The site on this target, a carrier domain-containing protein from Actinomycetes, poses a mixed chemical problem: a helical surface rich in carboxylates, interspersed with leucines, runs into a tail that starts acidic and ends largely nonpolar. The binder is a nanobody, numbered sequentially along its chain. All structures and outcomes here are computed predictions of the interface, not measurements.

Target: MSDRKTQADIEDDLRKVIAEIFPHQQVELTSATPLFNGGLSLNSTQMIELTLAFETFYDIELEPELLTTENFATLGSLSELLEELLDDEVSPV

Starting nanobody: QVQLQESGGGLVQAGGSLRLSCTTSGLTSSIRASSWFRQAPGEEREFVGAIRRLTGTTDYADSVKGRFTISRDNAKNTFYLQMNSLKTEDTAVYYCAAREERPTLNPEEYDYWGQGTQVTVSS

Modelled complex:
């Protein structure tokens, strides 16, 4: 049994994190859901809150260079970034 | 729909340096890992290193750590292998490869390959 989190697992984690820190939001959270400029429509303060929340959830620190509009565009794109960050091994033969 | 082409191979003396380039074209948005492999005569193709698309994180085979560096220039759709402190055992055909998942040591798992470029390190 593998403990490696997939993108789908991370999307589920982020749904829980978002529900906890933004308990009144009612936007459906799919892979395509925008985090700002539509969808959740988070402002800069809320993006910081979300970032701190998932850094705490995963016990990681996100490098500032990775805080890009492309990486934070949707739930899916953020989950892809986190999948790469949490998986630090090259697959064996 | 992804095409890769290596360049920069050649003859170099031991202790020297060489930089290989891999230019990518086509529908590259699905690529998650860009890797270098090498194959010496009579040997199997061996992993050299990789760079991950989203984080830019690099990984290297133990035999090249500290001597080889992978980097990229996204504006040029190109990634590079900088080879320093070259040894005669680095002599091989070098290939770039790409796949839609995290990097792997297993060359059979890569979907896209360049044609290879010869690197020869003389003593």
């Amino acid at each position: 049994m593998s403990d490696r989190k997939t993108q789908a697992d991370i999307e589920d984690d982020l749904r829980k994190v978002i529900a906890e820190i933004f308990p009144h939001q009612q936007v459906e959270l799919t892979s395509a859901t925008p985090l700002f400029n539509g969808g959740l429509s988070l402002n800069s303060t809320q993006m910081i809150e979300l970032t701190l929340a998932f850094e705490t959830f995963y016990d990681i620190e996100l490098e500032p260079e990775l805080l890009t509009t492309e990486n934070f565009a949707t739930l899916g794109s953020l989950s892809e970034l986190l999948e790469e960050l949490l998986d630090d091994e090259v697959s064996p033969v | 729909q992804v095409q890769l082409q290596e360049s920069g191979g050649g003859l170099v003396q031991a202790g020297g340096s060489l930089r290989l380039s891999c230019t990518t074209s086509g529908l590259t948005s699905s690529i998650r890992a860009s890797s270098w492999f090498r194959q010496a005569p009579g040997e199997e193709r061996e992993f050299v290193g990789a760079i991950r698309r989203l984080t830019g994180t690099t990984d290297y085979a133990d035999s090249v750590k500290g001597r080889f560096t992978i980097s990229r220039d996204n504006a040029k759709n190109t990634f590079y292998l900088q080879m320093n402190s070259l040894k005669t055992e680095d002599t091989a055909v070098y290939y770039c490869a790409a796949r839609e998942e995290r990097p792997t040591l297993n060359p059979e798992e890569y979907d896209y390959w360049g044609q290879g470029t010869q690197v020869t390190v003389s003593s």

Initially, the binder's CDR1 pairs Arg32 with target Glu83, CDR2 lies against the helix around target Glu84, and CDR3 follows the tail. Each variant is made from, and compared with, the best design so far, the incumbent.

Arg102Leu, in CDR3, improves predicted binding over the starting design. The arginine forms a salt bridge with target Asp87 and a hydrogen bond to Ser91, but sits near the target's like-charged Arg4. Leucine instead rests against target Glu83, Glu84 and Asp87, while binder Arg32 gains a hydrogen bond to the target's Glu80 backbone. Relief of repulsion and new packing plausibly outweigh the lost polar bonds. This variant becomes the incumbent.

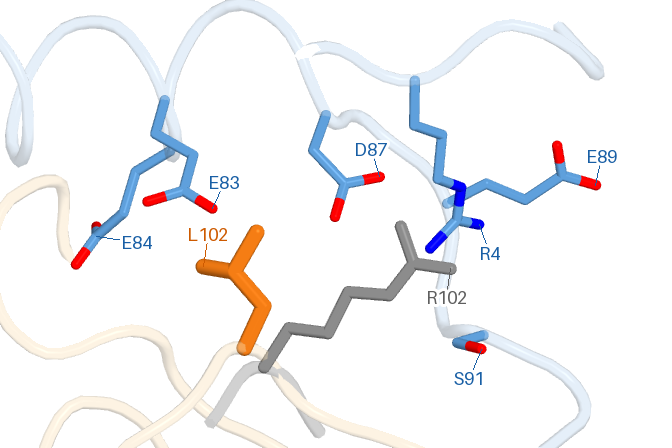
Arg102Leu near target Arg4, Glu83, Glu84 and Asp87, with the old side chain gray, the new one orange and target residues blue. These views use one predicted model apiece and draw its polar contacts as dashes; the text follows the consensus of the predictions, so the two can differ.

With Leu54Arg, in CDR2, predicted affinity climbs. Arginine preserves leucine's contacts with target Glu80, Leu81 and Glu84, adding a salt bridge to Glu80, packing against Ser77, and hydrogen bonds to Asn71 and the Glu70 backbone. Its aliphatic stem apparently stands in for leucine while its charged tip reaches polar partners. The substitution is retained.

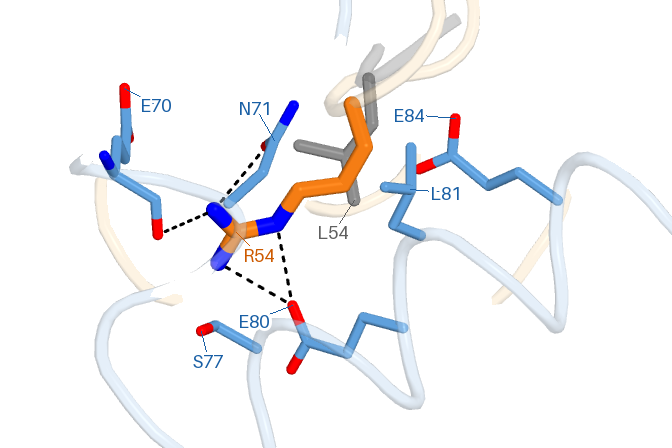
Leu54Arg with target Glu70, Asn71, Ser77, Glu80, Leu81 and Glu84.

The Asp59Asn variant, also in CDR2, is predicted to bind about as well as the incumbent. Both side chains touch target Val90, and the amide adds a hydrogen bond to the Asp88 backbone. Neither that bond nor the loss of negative charge seems to matter much, and Asp59 stays.

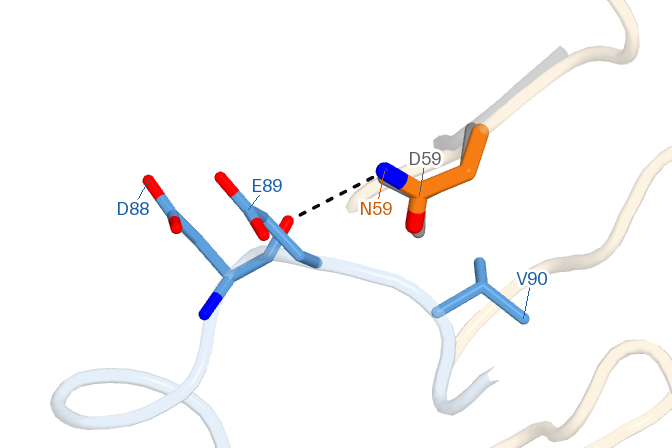
Asp59Asn beside target Asp88, Glu89 and Val90.

Modelled engagement wanes sharply with Thr55Arg. This CDR2 threonine hydrogen-bonds to target Glu84 and lies against Leu85; with arginine, the complex cannot be placed reliably. The position probably lacks room for a long, charged side chain, despite the acids nearby. The variant is discarded.

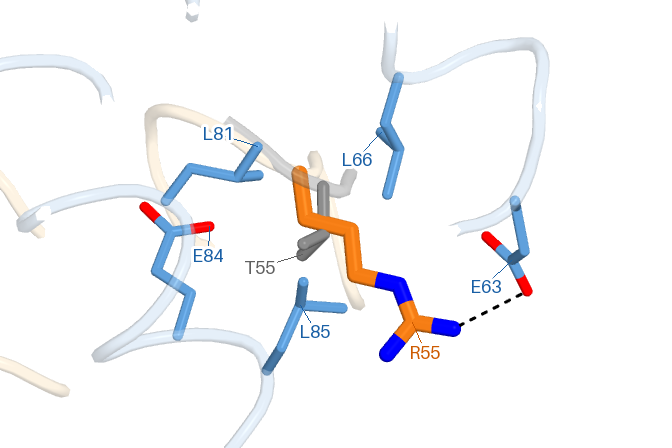
Thr55Arg among target Glu63, Leu66, Leu81, Glu84 and Leu85.

Arg54Thr/Asp59Tyr is predicted to be strongly detrimental and is rejected. No dependable binding arrangement emerges. Threonine is too short to reproduce arginine's reach to target Glu70, Asn71 and Glu80, and tyrosine brings bulk beside target Val90, but their effects cannot be separated.

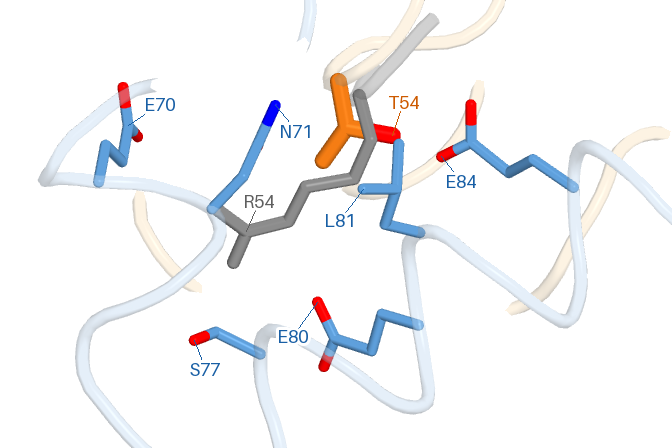
Arg54Thr, with the variant laid onto the earlier pose, near target Asn71, Glu80 and Glu84.

For Arg52Asn, in CDR2, computed binding moves steeply downward, and the binder's placement becomes uncertain. In the incumbent, Arg52 simply leans on target Glu84, which hardly explains so large a loss. Its length and positive charge near the acidic tail may count for more than that contact suggests. Arg52 is kept.

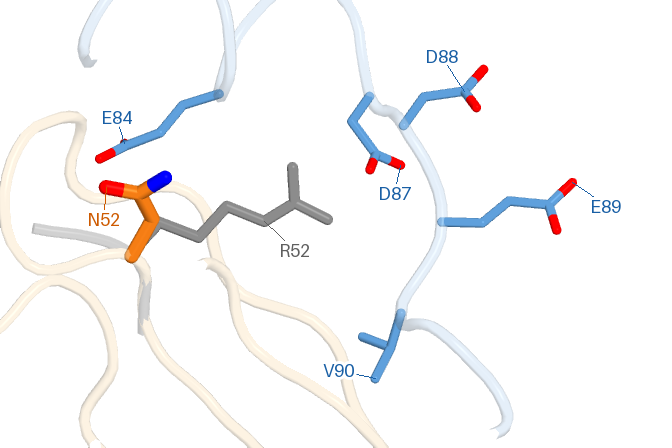
Arg52Asn, with the variant laid onto the earlier pose, near target Glu84, Asp87 and Glu89.

Thr104His, in CDR3, leaves predicted binding steady. Threonine hydrogen-bonds to the backbone of target Ser91 and Val93, whereas histidine only grazes the tail. Those bonds appear dispensable, but the substitution brings no advantage and is not adopted.

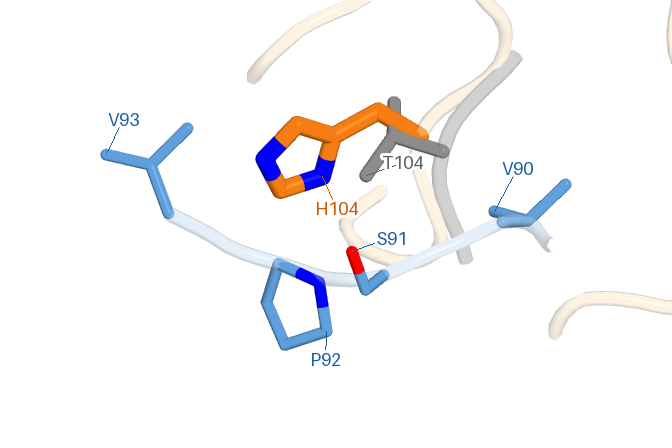
Thr104His alongside target Val90, Ser91, Pro92 and Val93.

When Pro103Gln is made in CDR3, predicted affinity slips. Proline sits against target Val90, with a backbone hydrogen bond to Ser91; glutamine loses both and merely brushes Asp87. Binder Phe47, in the framework, and Asp59 also lose Val90, and binder Arg54 loses target Asn71. The rigid ring may shape the loop that holds the tail. Proline stays.

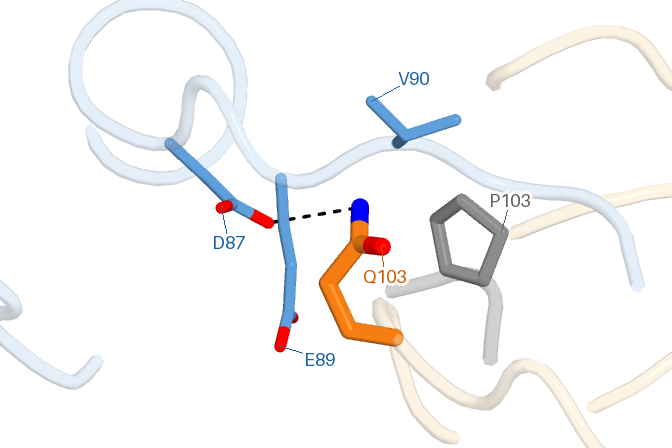
Pro103Gln near target Asp87, Glu89 and Val90.

The Arg53Asp variant, in CDR2, is expected to bind far worse and is dropped. The salt bridge to target Glu70 disappears, leaving only slight contact with Glu84. Charge reversal likely turns attraction to this acidic surface into repulsion.

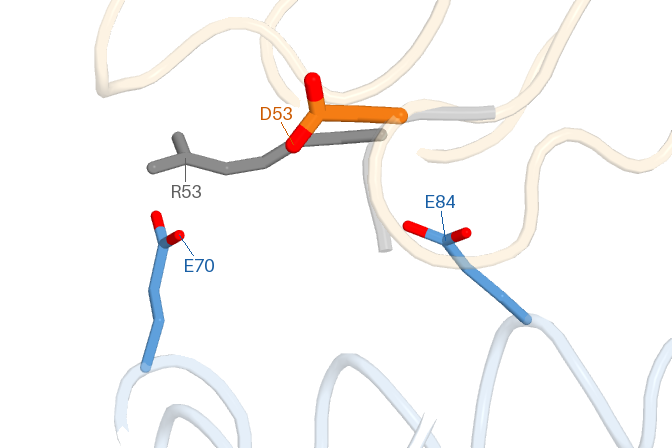
Arg53Asp with target Glu70 and Glu84.

Predicted engagement falls heavily with Arg52Asn/Arg54His, which yields no trustworthy complex and is set aside. The pair removes two positive side chains that touch target Glu84, including the one bridging to Glu80. Because Arg52Asn alone does similar damage, the result says little about histidine at position 54.

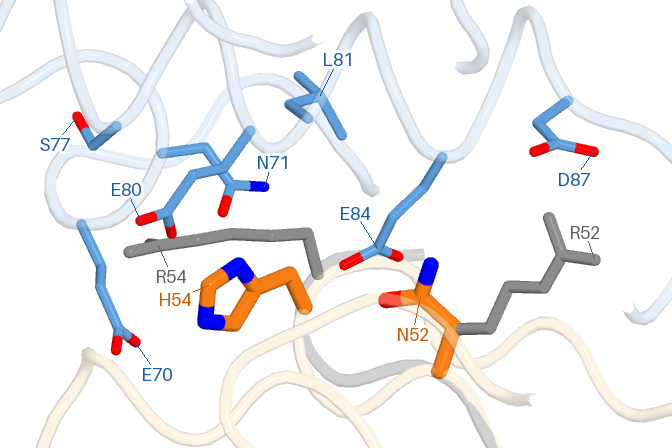
Arg52Asn/Arg54His, with the variant laid onto the earlier pose, near target Glu80, Glu84 and Asp87.

Pro103Val is computed to be highly detrimental. The binder adopts a different pose, in which valine meets target Leu52 instead of Val90 and Ser91. Since both polar and nonpolar replacements fare worse, proline's backbone constraint probably matters more than its hydrophobicity. The incumbent stands.

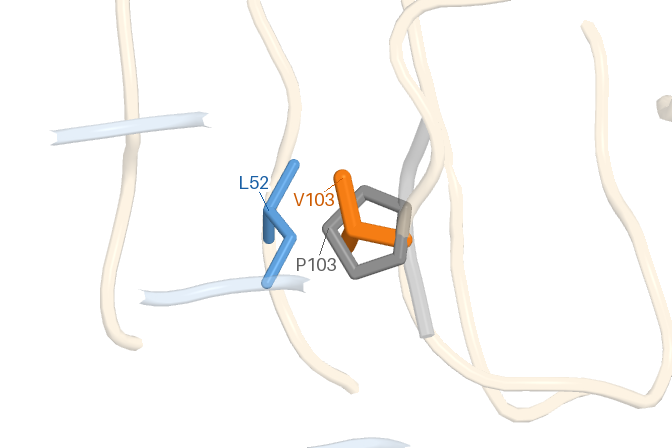
Pro103Val near target Leu52, with the old binder laid onto the new pose.

Arg53Tyr/Thr55Asp sends predicted binding far downward, with no well-defined complex, and is rejected. Tyrosine cannot form the salt bridge to target Glu70, and aspartate would put a carboxylate beside target Glu84 and Leu85. Either or both could be responsible.

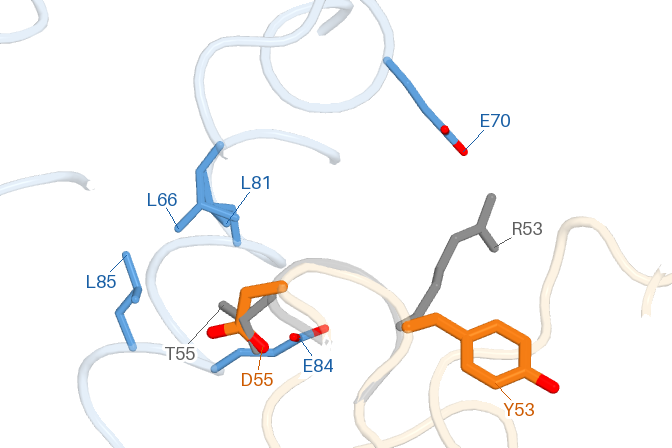
Arg53Tyr/Thr55Asp, with the variant laid onto the earlier pose, near target Glu70, Glu84 and Leu85.

With Thr55Gly, predicted binding deteriorates. The backbone hydrogen bond to target Glu84 survives, but the side-chain bond and the packing on Glu84 and Leu85 vanish. Binder Arg53 gains bonds to target Glu80 and Glu84, while Arg54 loses its bond to target Asn71. Lost packing or added loop flexibility could explain the decline. Glycine is not adopted.

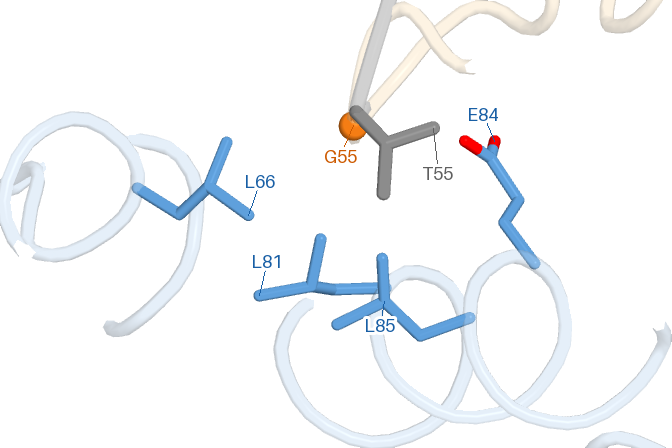
Thr55Gly among target Leu66, Leu81, Glu84 and Leu85.

Modelled affinity is preserved with Thr104Tyr. The ring makes only glancing contact with target Glu89, threonine's bonds to the tail are lost, and binder Phe47, Asp59 and Pro103 release target Val90. New contacts, from binder Arg53 to target Glu84 and Pro103 to target Arg4, may compensate. Position 104 again appears tolerant, and the incumbent is unchanged.

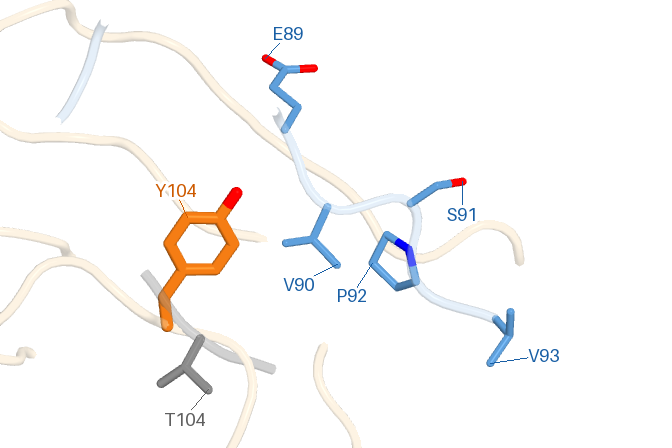
Thr104Tyr alongside target Glu89 through Val93.

The Ser30Asn variant, in CDR1, is predicted to bind about equally well. Neither residue makes a persistent contact with the target, consistent with a position outside the interface. Ser30 stays.

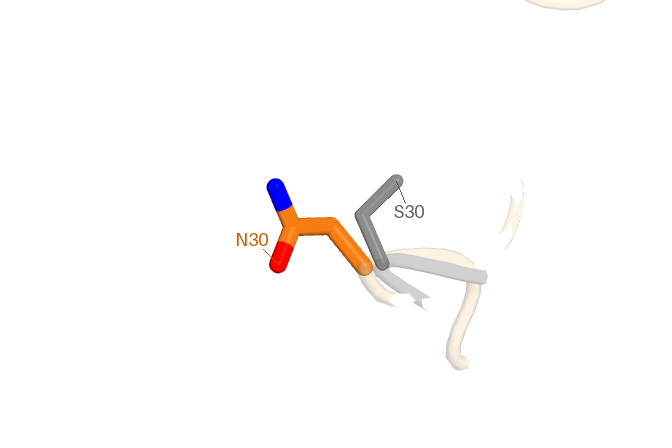
Ser30Asn, with no target residue close enough to be drawn.

Predicted engagement intensifies greatly with Thr55Ala/Leu105Ala. Ala55 gives up threonine's side-chain hydrogen bond but keeps the backbone bond to target Glu84 and the packing on Glu84 and Leu85. In CDR3, Ala105 sheds leucine's contacts with target Val90 and Pro92 while retaining its backbone bond to Ser91. Binder Arg32 and Arg53 gain contacts with target Glu84, and Arg52 with Asp87, although binder Pro103 and Thr104 lose hydrogen bonds to the tail. Smaller side chains may let the arginines settle closer, but neither substitution can be credited alone. Both are retained.

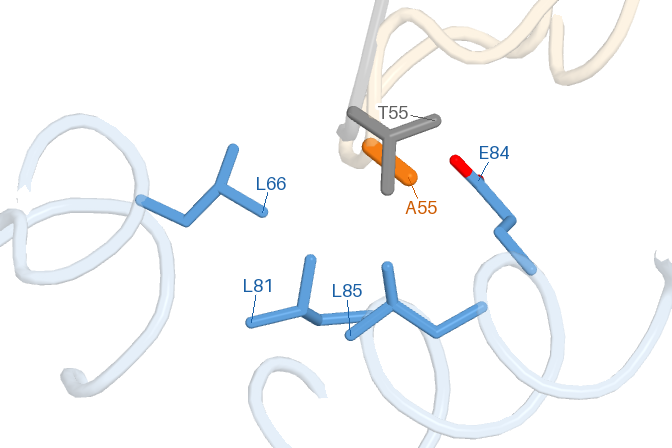
Thr55Ala among target Leu66, Leu81, Glu84 and Leu85.

The best design overall is Arg102Leu/Leu54Arg/Thr55Ala/Leu105Ala, which has a confidently modelled interface and far better predicted binding than the start.

Final nanobody: QVQLQESGGGLVQAGGSLRLSCTTSGLTSSIRASSWFRQAPGEEREFVGAIRRRAGTTDYADSVKGRFTISRDNAKNTFYLQMNSLKTEDTAVYYCAAREELPTANPEEYDYWGQGTQVTVSS

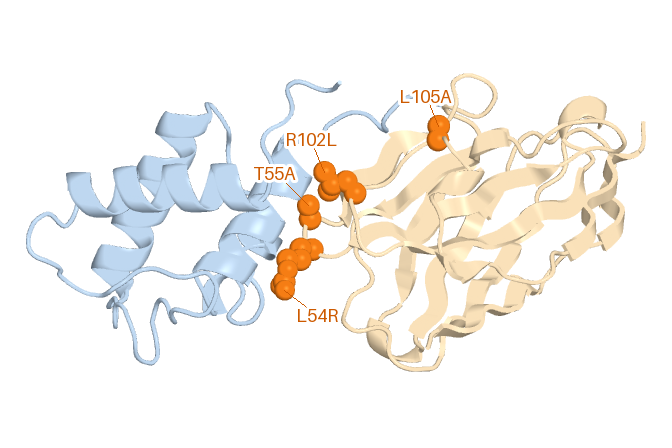
The whole final complex, with the target pale blue, the binder pale orange and side chains that differ from the start as orange spheres.

The predictions favor a binder that meets the target's acids with well-placed arginines: Arg52 at Asp87, Arg53 at Glu70, Arg54 at Glu80, and the untested Arg32 at Glu83 and Glu84. Positive charge does not suit every position, since leucine is preferred at binder position 102, where arginine approaches target Arg4. Position 55 appears to need a small side chain against target Glu84 and Leu85, with alanine favored in combination with Ala105. Along the tail, the models favor Pro103 against target Val90 and retain a backbone bond from position 105 to target Ser91. Positions 30 and 104 tolerate the changes tried, as does 59 with asparagine. The predictions argue against removing the CDR2 arginines, placing an acid at 53, using arginine or glycine at 55, and replacing Pro103.